Antibody substitutions at the surface of a molybdopterin synthase subunit

The target is the molybdopterin synthase sulfur carrier subunit from Pseudomonadota.

Target sequence: MIQLRYFASLREQLGRDTEAIEPSAGATVAELRAFLCARGEPWAAALAPEQRILAAVNQEMARPDSGVADGDEVAFFPPVTGG

Starting antibody Fv, with heavy chain (HC) and light chain (LC) each numbered sequentially: VH: EVQLVESGGGLVQPGGSLRLSCAASGFPFEYYYMNWVRQAPGKGLEWVGEIEILILGSTTHYAESVKGRFTISRDDSKNSLYLQMNSLKTEDTAVYYCARMSYIFVDDQVRNIGFDPWGQGTTVTVSS VL: DIVMTQTPLSLSVTPGQPASISCKSSQSLLDSDGNTKLNWVLQKPGQSPQRLIYEVSNRVSGVPDRFSGSGSGTDFTLKISRVEAEDVGVYYCMQILENSTFGQGTKLEIK

This is the structural model for those sequences.
Amino acid sequence: MIQLRYFASLREQLGRDTEAIEPSAGATVAELRAFLCARGEPWAAALAPEQRILAAVNQEMARPDSGVADGDEVAFFPPVTGG
Amino acid sequence: EVQLVESGGGLVQPGGSLRLSCAASGFPFEYYYMNWVRQAPGKGLEWVGEIEILILGSTTHYAESVKGRFTISRDDSKNSLYLQMNSLKTEDTAVYYCARMSYIFVDDQVRNIGFDPWGQGTTVTVSS
Amino acid sequence: DIVMTQTPLSLSVTPGQPASISCKSSQSLLDSDGNTKLNWVLQKPGQSPQRLIYEVSNRVSGVPDRFSGSGSGTDFTLKISRVEAEDVGVYYCMQILENSTFGQGTKLEIK
Repeated sequence: MIQLRYFASLREQLGRDTEAIEPSAGATVAELRAFLCARGEPWAAALAPEQRILAAVNQEMARPDSGVADGDEVAFFPPVTGG
Repeated sequence: EVQLVESGGGLVQPGGSLRLSCAASGFPFEYYYMNWVRQAPGKGLEWVGEIEILILGSTTHYAESVKGRFTISRDDSKNSLYLQMNSLKTEDTAVYYCARMSYIFVDDQVRNIGFDPWGQGTTVTVSS
Repeated sequence: DIVMTQTPLSLSVTPGQPASISCKSSQSLLDSDGNTKLNWVLQKPGQSPQRLIYEVSNRVSGVPDRFSGSGSGTDFTLKISRVEAEDVGVYYCMQILENSTFGQGTKLEIK
């Protein structure tokens, strides 16, 4: 299973902080995001391509084409603003 | 291996200009705030400025002592950070460090937690 | 600008003895999410600065547990329980709440 984590305002928009999904949902960050968007609301709006959402794989910042494997933790979150 | 390497330091006359570069490797540079920090000979550390990530508009902020004279920019395709220094003064003499703002993922937050790593520094001497 | 004031500016310590460094900020370093944005940075002789402690008390990986940070609001302390020769250098407190600023530095020497 891939472990998803949602942070900050994205966590509030989706009404949850974690979930597990099957590895067949996507092999890259971009594919996972598209899979989540395809669920409909609230994912479709929260993770829409025009939304400014960043990702991390195993607590390291990741690009849309970064690979994701079974057992990975994938975080989605809005950009971090300074203090 | 996460690395930052500064270059472009040298000797320059007051009123002159100099451009520093910082080459980044080992991390997705485009997703990190970047900073310049300087240290005058025998003195403490002084923050020079920061540049935010492109998704936030690559907004820059500067220490008052350099505002209007220094410009920070980044080229994410080259994993490079720049400091353009104009109207240089003798008090700008320092070792210049680039530094990456690091993140932490804890509880329900992702937040900035300080500079890591720092580069080795490049020396700028402003003298007649 | 947030002014950071360190005391003492110089410290000479017998090996094995404790050391304590004070840092005061001109305003609270607590952010809107409840995090106190106070760091400690070490610059060893001839080296680049390195992060030592973040958010008051959290040691960076690889930092020995003889280093501890404490404080709240505007008053902060770095303690070294037993100073070793490798601990020599200049210690800076640093805020990252807005437009990062550093204390003056505290030079730690072994006598």

All structures and binding outcomes here are computational predictions, and none has been measured.

The first step is HC Y33S. In CDR-H1, HC Tyr33 hydrogen-bonds to the backbone of target Val80. Predicted affinity for the Y33S variant stays about the same. Serine makes no steady contact, suggesting that the hydrogen bond contributes little. The starting design remains the current lead.

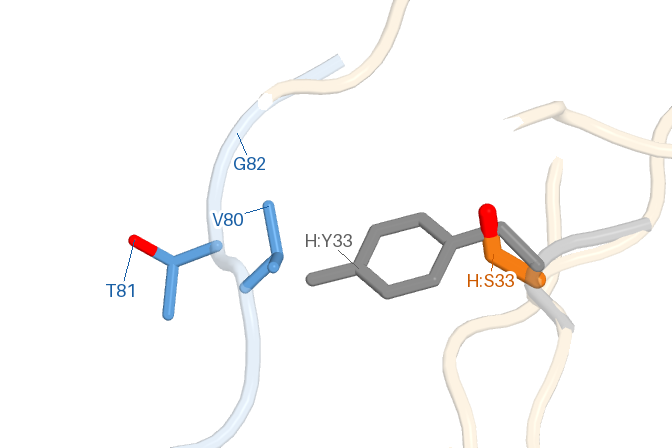
HC Y33S near target Val80, Thr81 and Gly82, with the old side chain gray, the new one orange and target residues blue. In every panel, a dashed line is a polar contact in that particular model; the text goes by what most predictions agree on, which may be fewer bonds.

HC I55A alters a CDR-H2 isoleucine that rests against target Arg52 and Pro79 and hydrogen-bonds to that arginine through its backbone. The binder bearing I55A is predicted to underperform the current lead by far. No reliable bound structure emerges, but alanine is plausibly too small to span these loop residues.

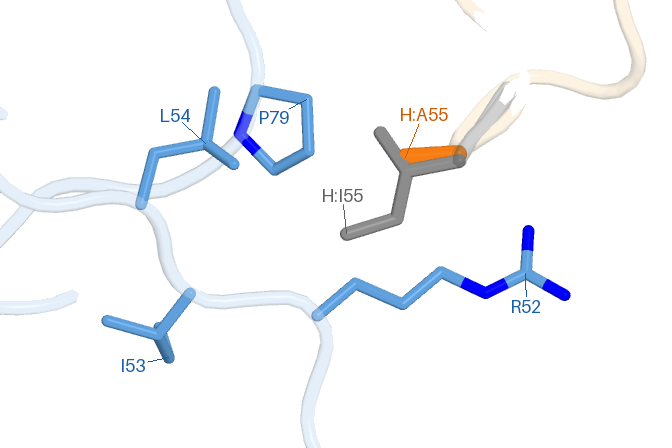
HC I55A laid onto the earlier design's pose, with target Arg52, Ile53, Leu54 and Pro79.

HC I55L+V110F changes the same isoleucine along with a CDR-H3 valine that contacts target Phe7, Phe77 and Val80. With this pair, the binder is expected to bind far less avidly. Its placement is uncertain. Phenylalanine might crowd a site suited to valine, but neither substitution can be blamed individually.

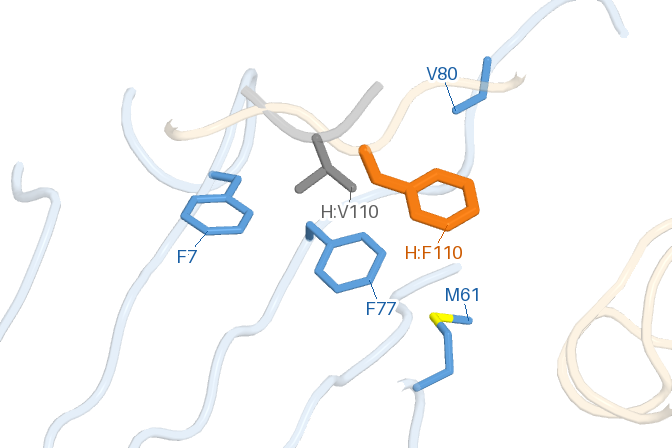
HC V110F with target Phe7, Met61, Phe77 and Val80.

HC Y103F removes the hydroxyl from a CDR-H3 tyrosine lying against target Met61 and Val80. Judged against the current lead, Y103F confers diminished predicted binding. Phenylalanine retains only the methionine contact, so the hydroxyl may help the side chain reach across to the valine.

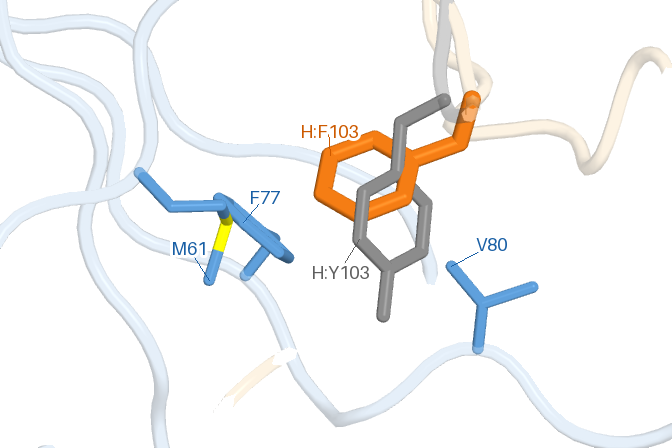
HC Y103F with target Met61, Phe77 and Val80.

Consider HC L56D, at a CDR-H2 leucine touching target Pro79 and Thr81. Relative to the current lead, computed affinity is greatly lowered. Aspartate trades those contacts for a salt bridge with target Arg52. The ion pair probably cannot repay the lost packing and the cost of drawing a charge out of water.

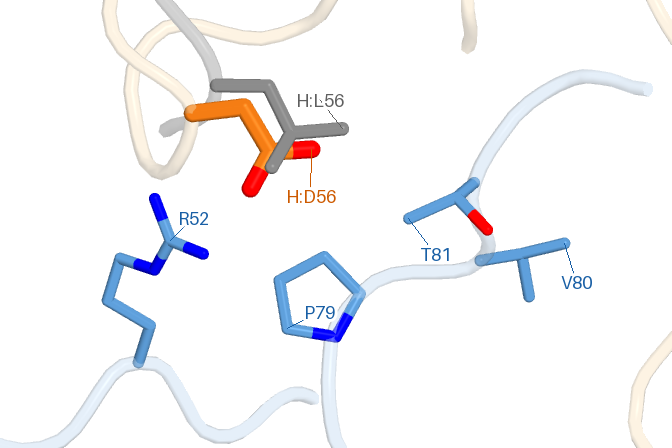
HC L56D with target Arg52, Pro79, Val80 and Thr81.

HC I55M returns to the isoleucine beside target Arg52 and Pro79. When it comes to this substitution, modelled binding gets better. Methionine preserves both contacts and the backbone hydrogen bond, and also reaches target Leu54 on a strand. Its longer, flexible side chain likely covers more nonpolar surface. This variant becomes the current lead.

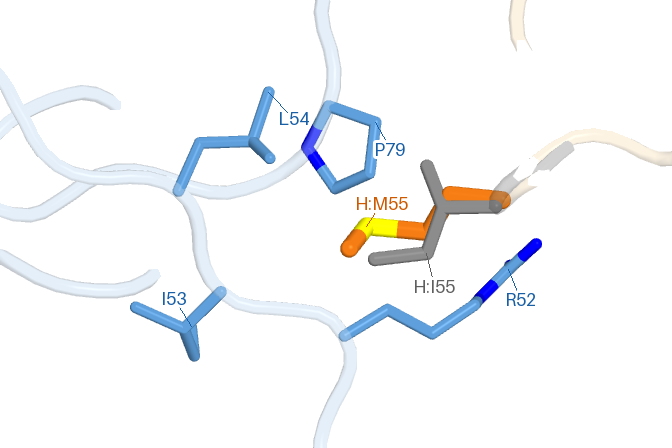
HC I55M with target Arg52, Ile53, Leu54 and Pro79.

HC S58G replaces a CDR-H2 serine that has no steady target contact. Predicted affinity for the S58G variant is essentially unchanged. Glycine does not engage the target either, which probably explains the indifference, and the current lead stands.

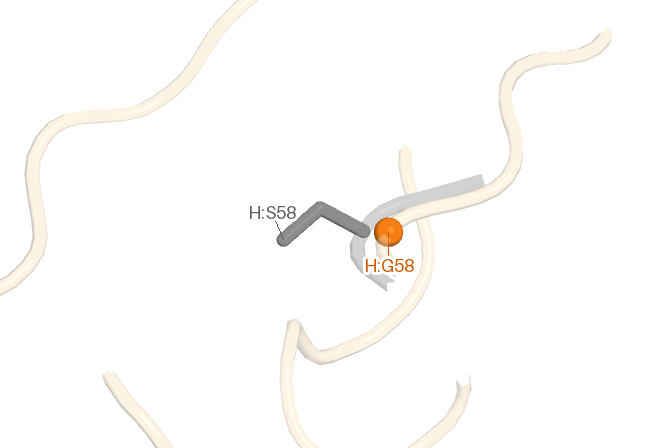
HC S58G, with no target residue close enough to draw.

In HC F27D+L56I, the CDR-H1 phenylalanine being replaced grazes target Arg63, while the leucine meets target Pro79 and Thr81. The binder bearing both is predicted to underperform the current lead. HC Asp27 sits near the similarly charged target Glu60, and HC Ile56 keeps only the proline contact. Repulsion, reduced packing or both could be responsible.

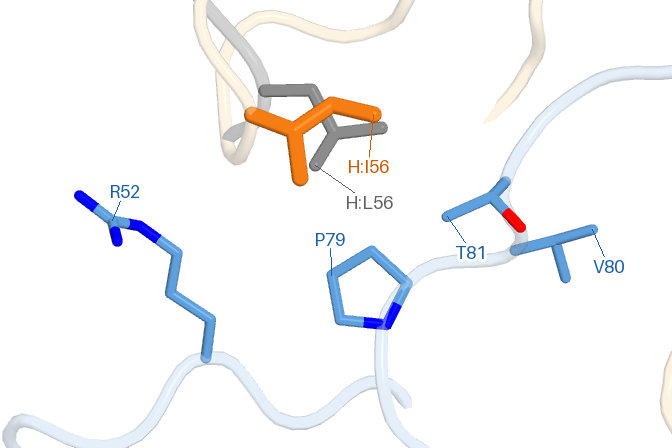
HC L56I with target Arg52, Pro79, Val80 and Thr81.

The next step, HC S58G+N112L, changes the noncontacting serine and a CDR-H3 asparagine that brushes target Val80 and Gly82. With this pair, the binder is expected to bind more avidly. HC Gly58 still makes no steady contact, whereas HC Leu112 settles against target Val80. Since S58G alone is neutral, this hydrophobic contact is the likelier cause. Both substitutions join I55M in the current lead.

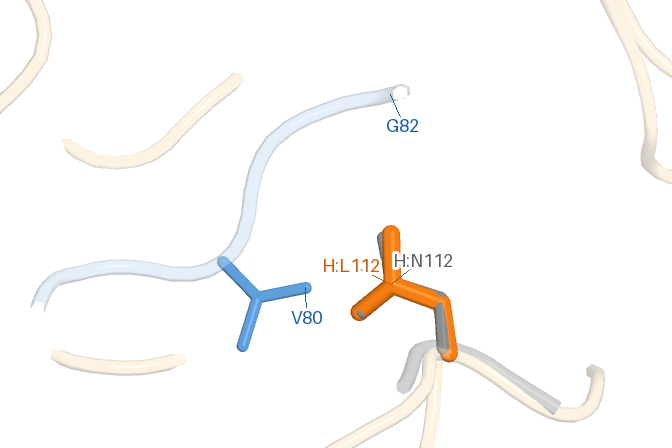
HC N112L with target Val80 and Gly82.

HC D107G removes the side chain of a CDR-H3 aspartate whose backbone hydrogen-bonds to target Arg5. Judged against the current lead, D107G confers no appreciable change in predicted binding. Glycine makes the same bond, so the carboxylate seems dispensable. The substitution is not carried forward.

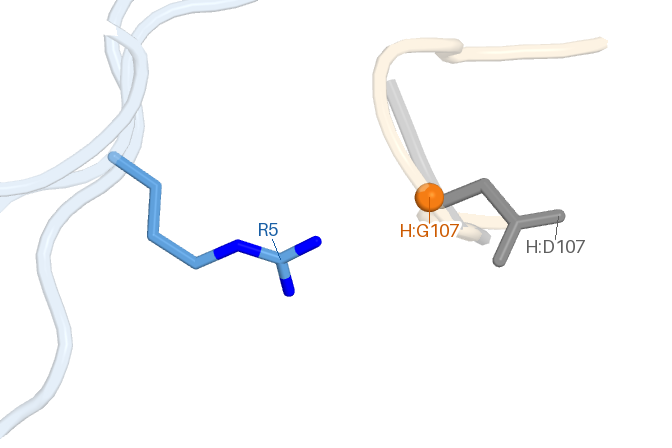
HC D107G with target Arg5.

Consider HC M55V+F105P. The methionine contacts target Arg52, Leu54 and Pro79, and the CDR-H3 phenylalanine contacts target Phe7, Ala56, Gln59 and Phe77. Relative to the current lead, computed affinity is sharply lowered. The complex cannot be modelled with confidence. Both side chains shrink, and proline may also distort the loop, but these effects cannot be separated.

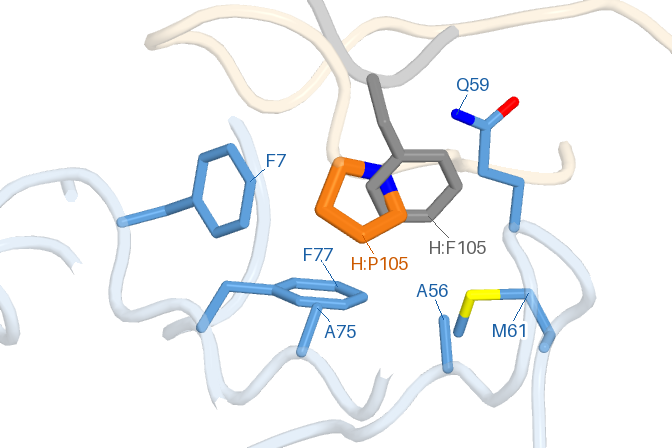
HC F105P with target Phe7, Ala56, Gln59, Met61, Ala75 and Phe77.

HC Y103V revisits the tyrosine spanning target Met61 and Val80. Now, with valine here, modelled binding gets worse. Only the methionine contact survives, as with phenylalanine, which supports the idea that tyrosine's full reach matters.

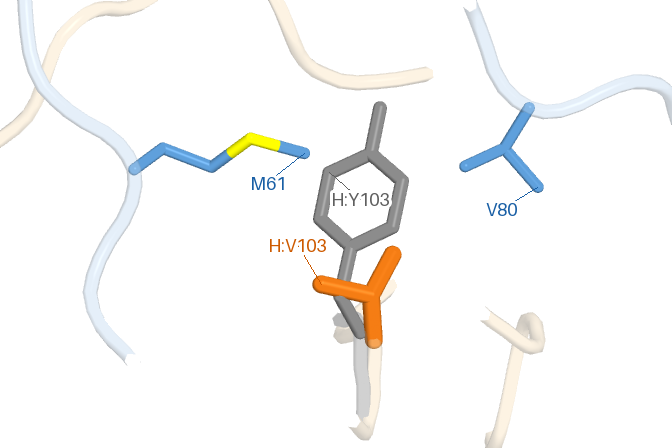
HC Y103V with target Met61 and Val80.

HC V106S replaces a CDR-H3 valine with no persistent target contact. Predicted affinity for the V106S variant goes up. The serine's backbone hydrogen-bonds to target Arg5. Nearby, HC Asp108 exchanges its salt bridge and packing with target Arg11 for a backbone hydrogen bond to that residue, and loses its backbone bond to target Ala8. A small polar residue may let the loop settle more favorably, though these mixed changes do not fully explain the gain. V106S enters the current lead.

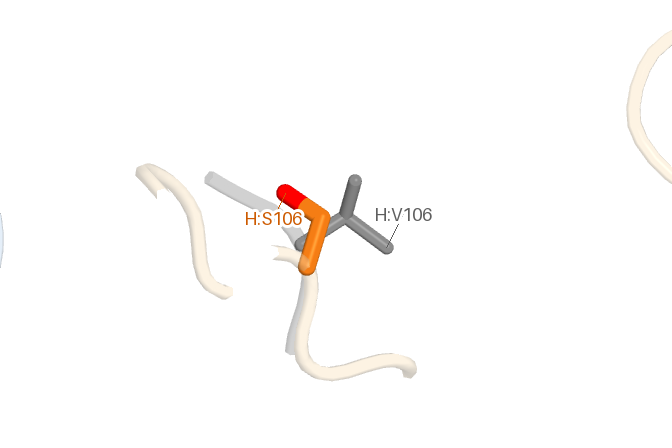
HC V106S, with no target residue close enough to draw.

HC P28R alters a CDR-H1 proline nestled against target Met61 and Arg63. The binder bearing P28R is predicted to fall far behind the current lead. The new arginine only skims target Arg63, and the binder shifts. Despite new contacts, including a salt bridge from HC Glu52 to target Arg52, HC Tyr31 leaves target Leu54, HC Tyr32 leaves target Met61, and HC Met55 loses its backbone hydrogen bond. A bulky positive residue beside a target arginine likely unsettles this patch.

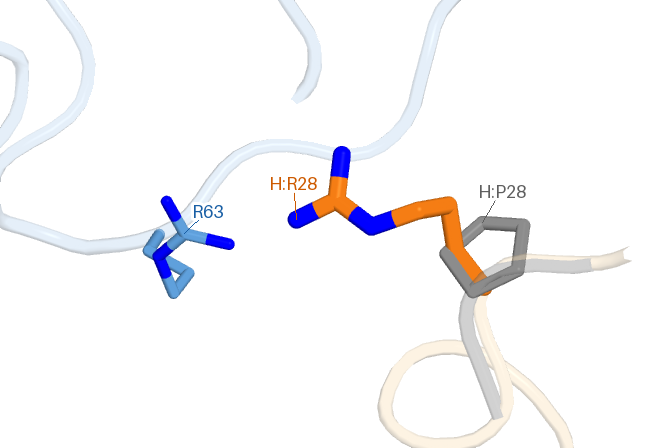
HC P28R with target Arg63, the old binder laid onto the new pose.

HC D107N+R111P changes the aspartate whose backbone bonds to target Arg5 and a CDR-H3 arginine in glancing contact with target Val80. With this pair, the binder is expected to bind less avidly. HC Asn107 merely brushes target Arg5 and Phe7, HC Pro111 has no steady contact, and HC Ser106 loses its bond to target Arg5, while HC Asp108 reverts to its earlier contacts. Because position 107 tolerates glycine in an earlier lead, a loop constrained by proline is a reasonable suspect, but neither substitution is tested alone.

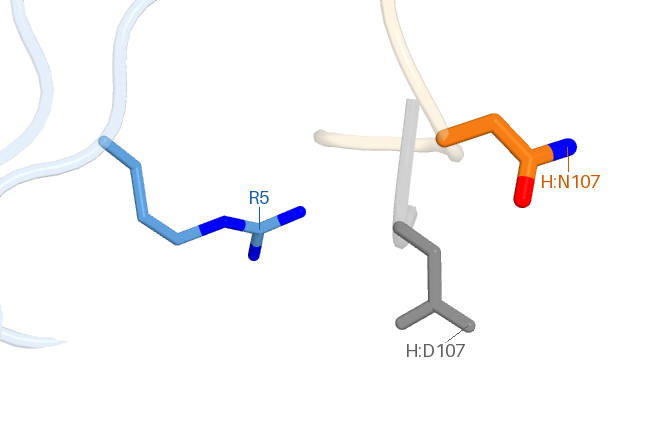
HC D107N with target Arg5.

HC F105T replaces the phenylalanine that now lies against target Ala56, Gln59 and Phe77. Judged against the current lead, F105T confers diminished predicted binding. Threonine still touches target Ala56 and Phe77 and hydrogen-bonds to the backbone of target Gln59. HC Ser106 also meets that glutamine, and HC Tyr33 bonds to the backbone of target Gly82. These additions apparently cannot replace an aromatic ring's broad nonpolar surface.

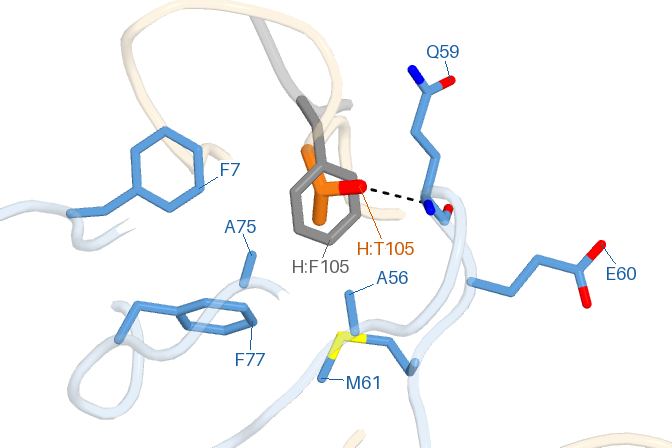
HC F105T with nearby target residues, including Phe7, Ala56, Gln59 and Phe77.

The best design carries HC I55M+S58G+V106S+N112L with the LC unchanged. Its interface is confidently modelled, and it is predicted to bind far better than the start.

Final sequence: VH: EVQLVESGGGLVQPGGSLRLSCAASGFPFEYYYMNWVRQAPGKGLEWVGEIEILMLGGTTHYAESVKGRFTISRDDSKNSLYLQMNSLKTEDTAVYYCARMSYIFSDDQVRLIGFDPWGQGTTVTVSS VL: DIVMTQTPLSLSVTPGQPASISCKSSQSLLDSDGNTKLNWVLQKPGQSPQRLIYEVSNRVSGVPDRFSGSGSGTDFTLKISRVEAEDVGVYYCMQILENSTFGQGTKLEIK

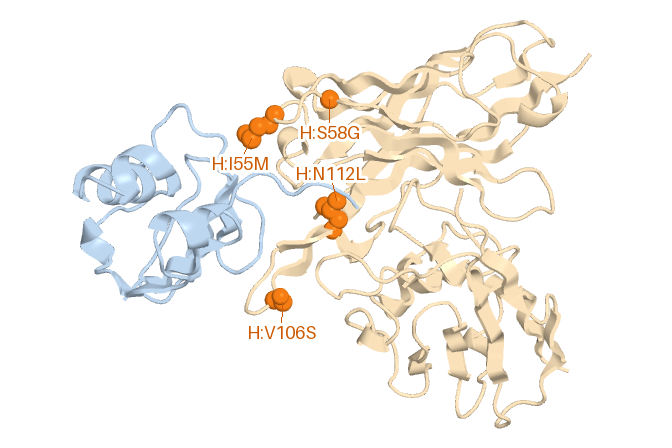
The whole final complex, with the target pale blue, the binder pale orange and side chains that differ from the start as orange spheres.

The predictions favor a binder that covers this target's nonpolar strands and adjoining loops using all three HC CDRs. In CDR-H1, that means compact Pro28 against target Met61 and Arg63, supported by HC Tyr31, Tyr32 and a salt bridge from HC Glu30, although those three are not varied. In CDR-H2, it means long, flexible Met55 reaching target Leu54, and hydrophobic HC Leu56 against target Pro79.

In CDR-H3, the predictions favor Tyr103 bridging target Met61 and Val80, an aromatic ring at HC position 105 over target Ala56 and Phe77, and aliphatic HC Val110 and Leu112 around target Val80. Serine is preferred to valine at HC position 106, with the loop's backbone bonding to target Arg5. HC positions 33, 58 and 107 tolerate smaller residues.

The predictions disfavor shrinking HC residues 55, 103 or 105, and placing arginine at HC position 28 or aspartate at 56. CDR-H3 prolines, added bulk at HC position 110 and negative charge near target Glu60 also warrant caution, though each appears only in a paired substitution. In these models, a new salt bridge or hydrogen bond does not make up for lost hydrophobic packing.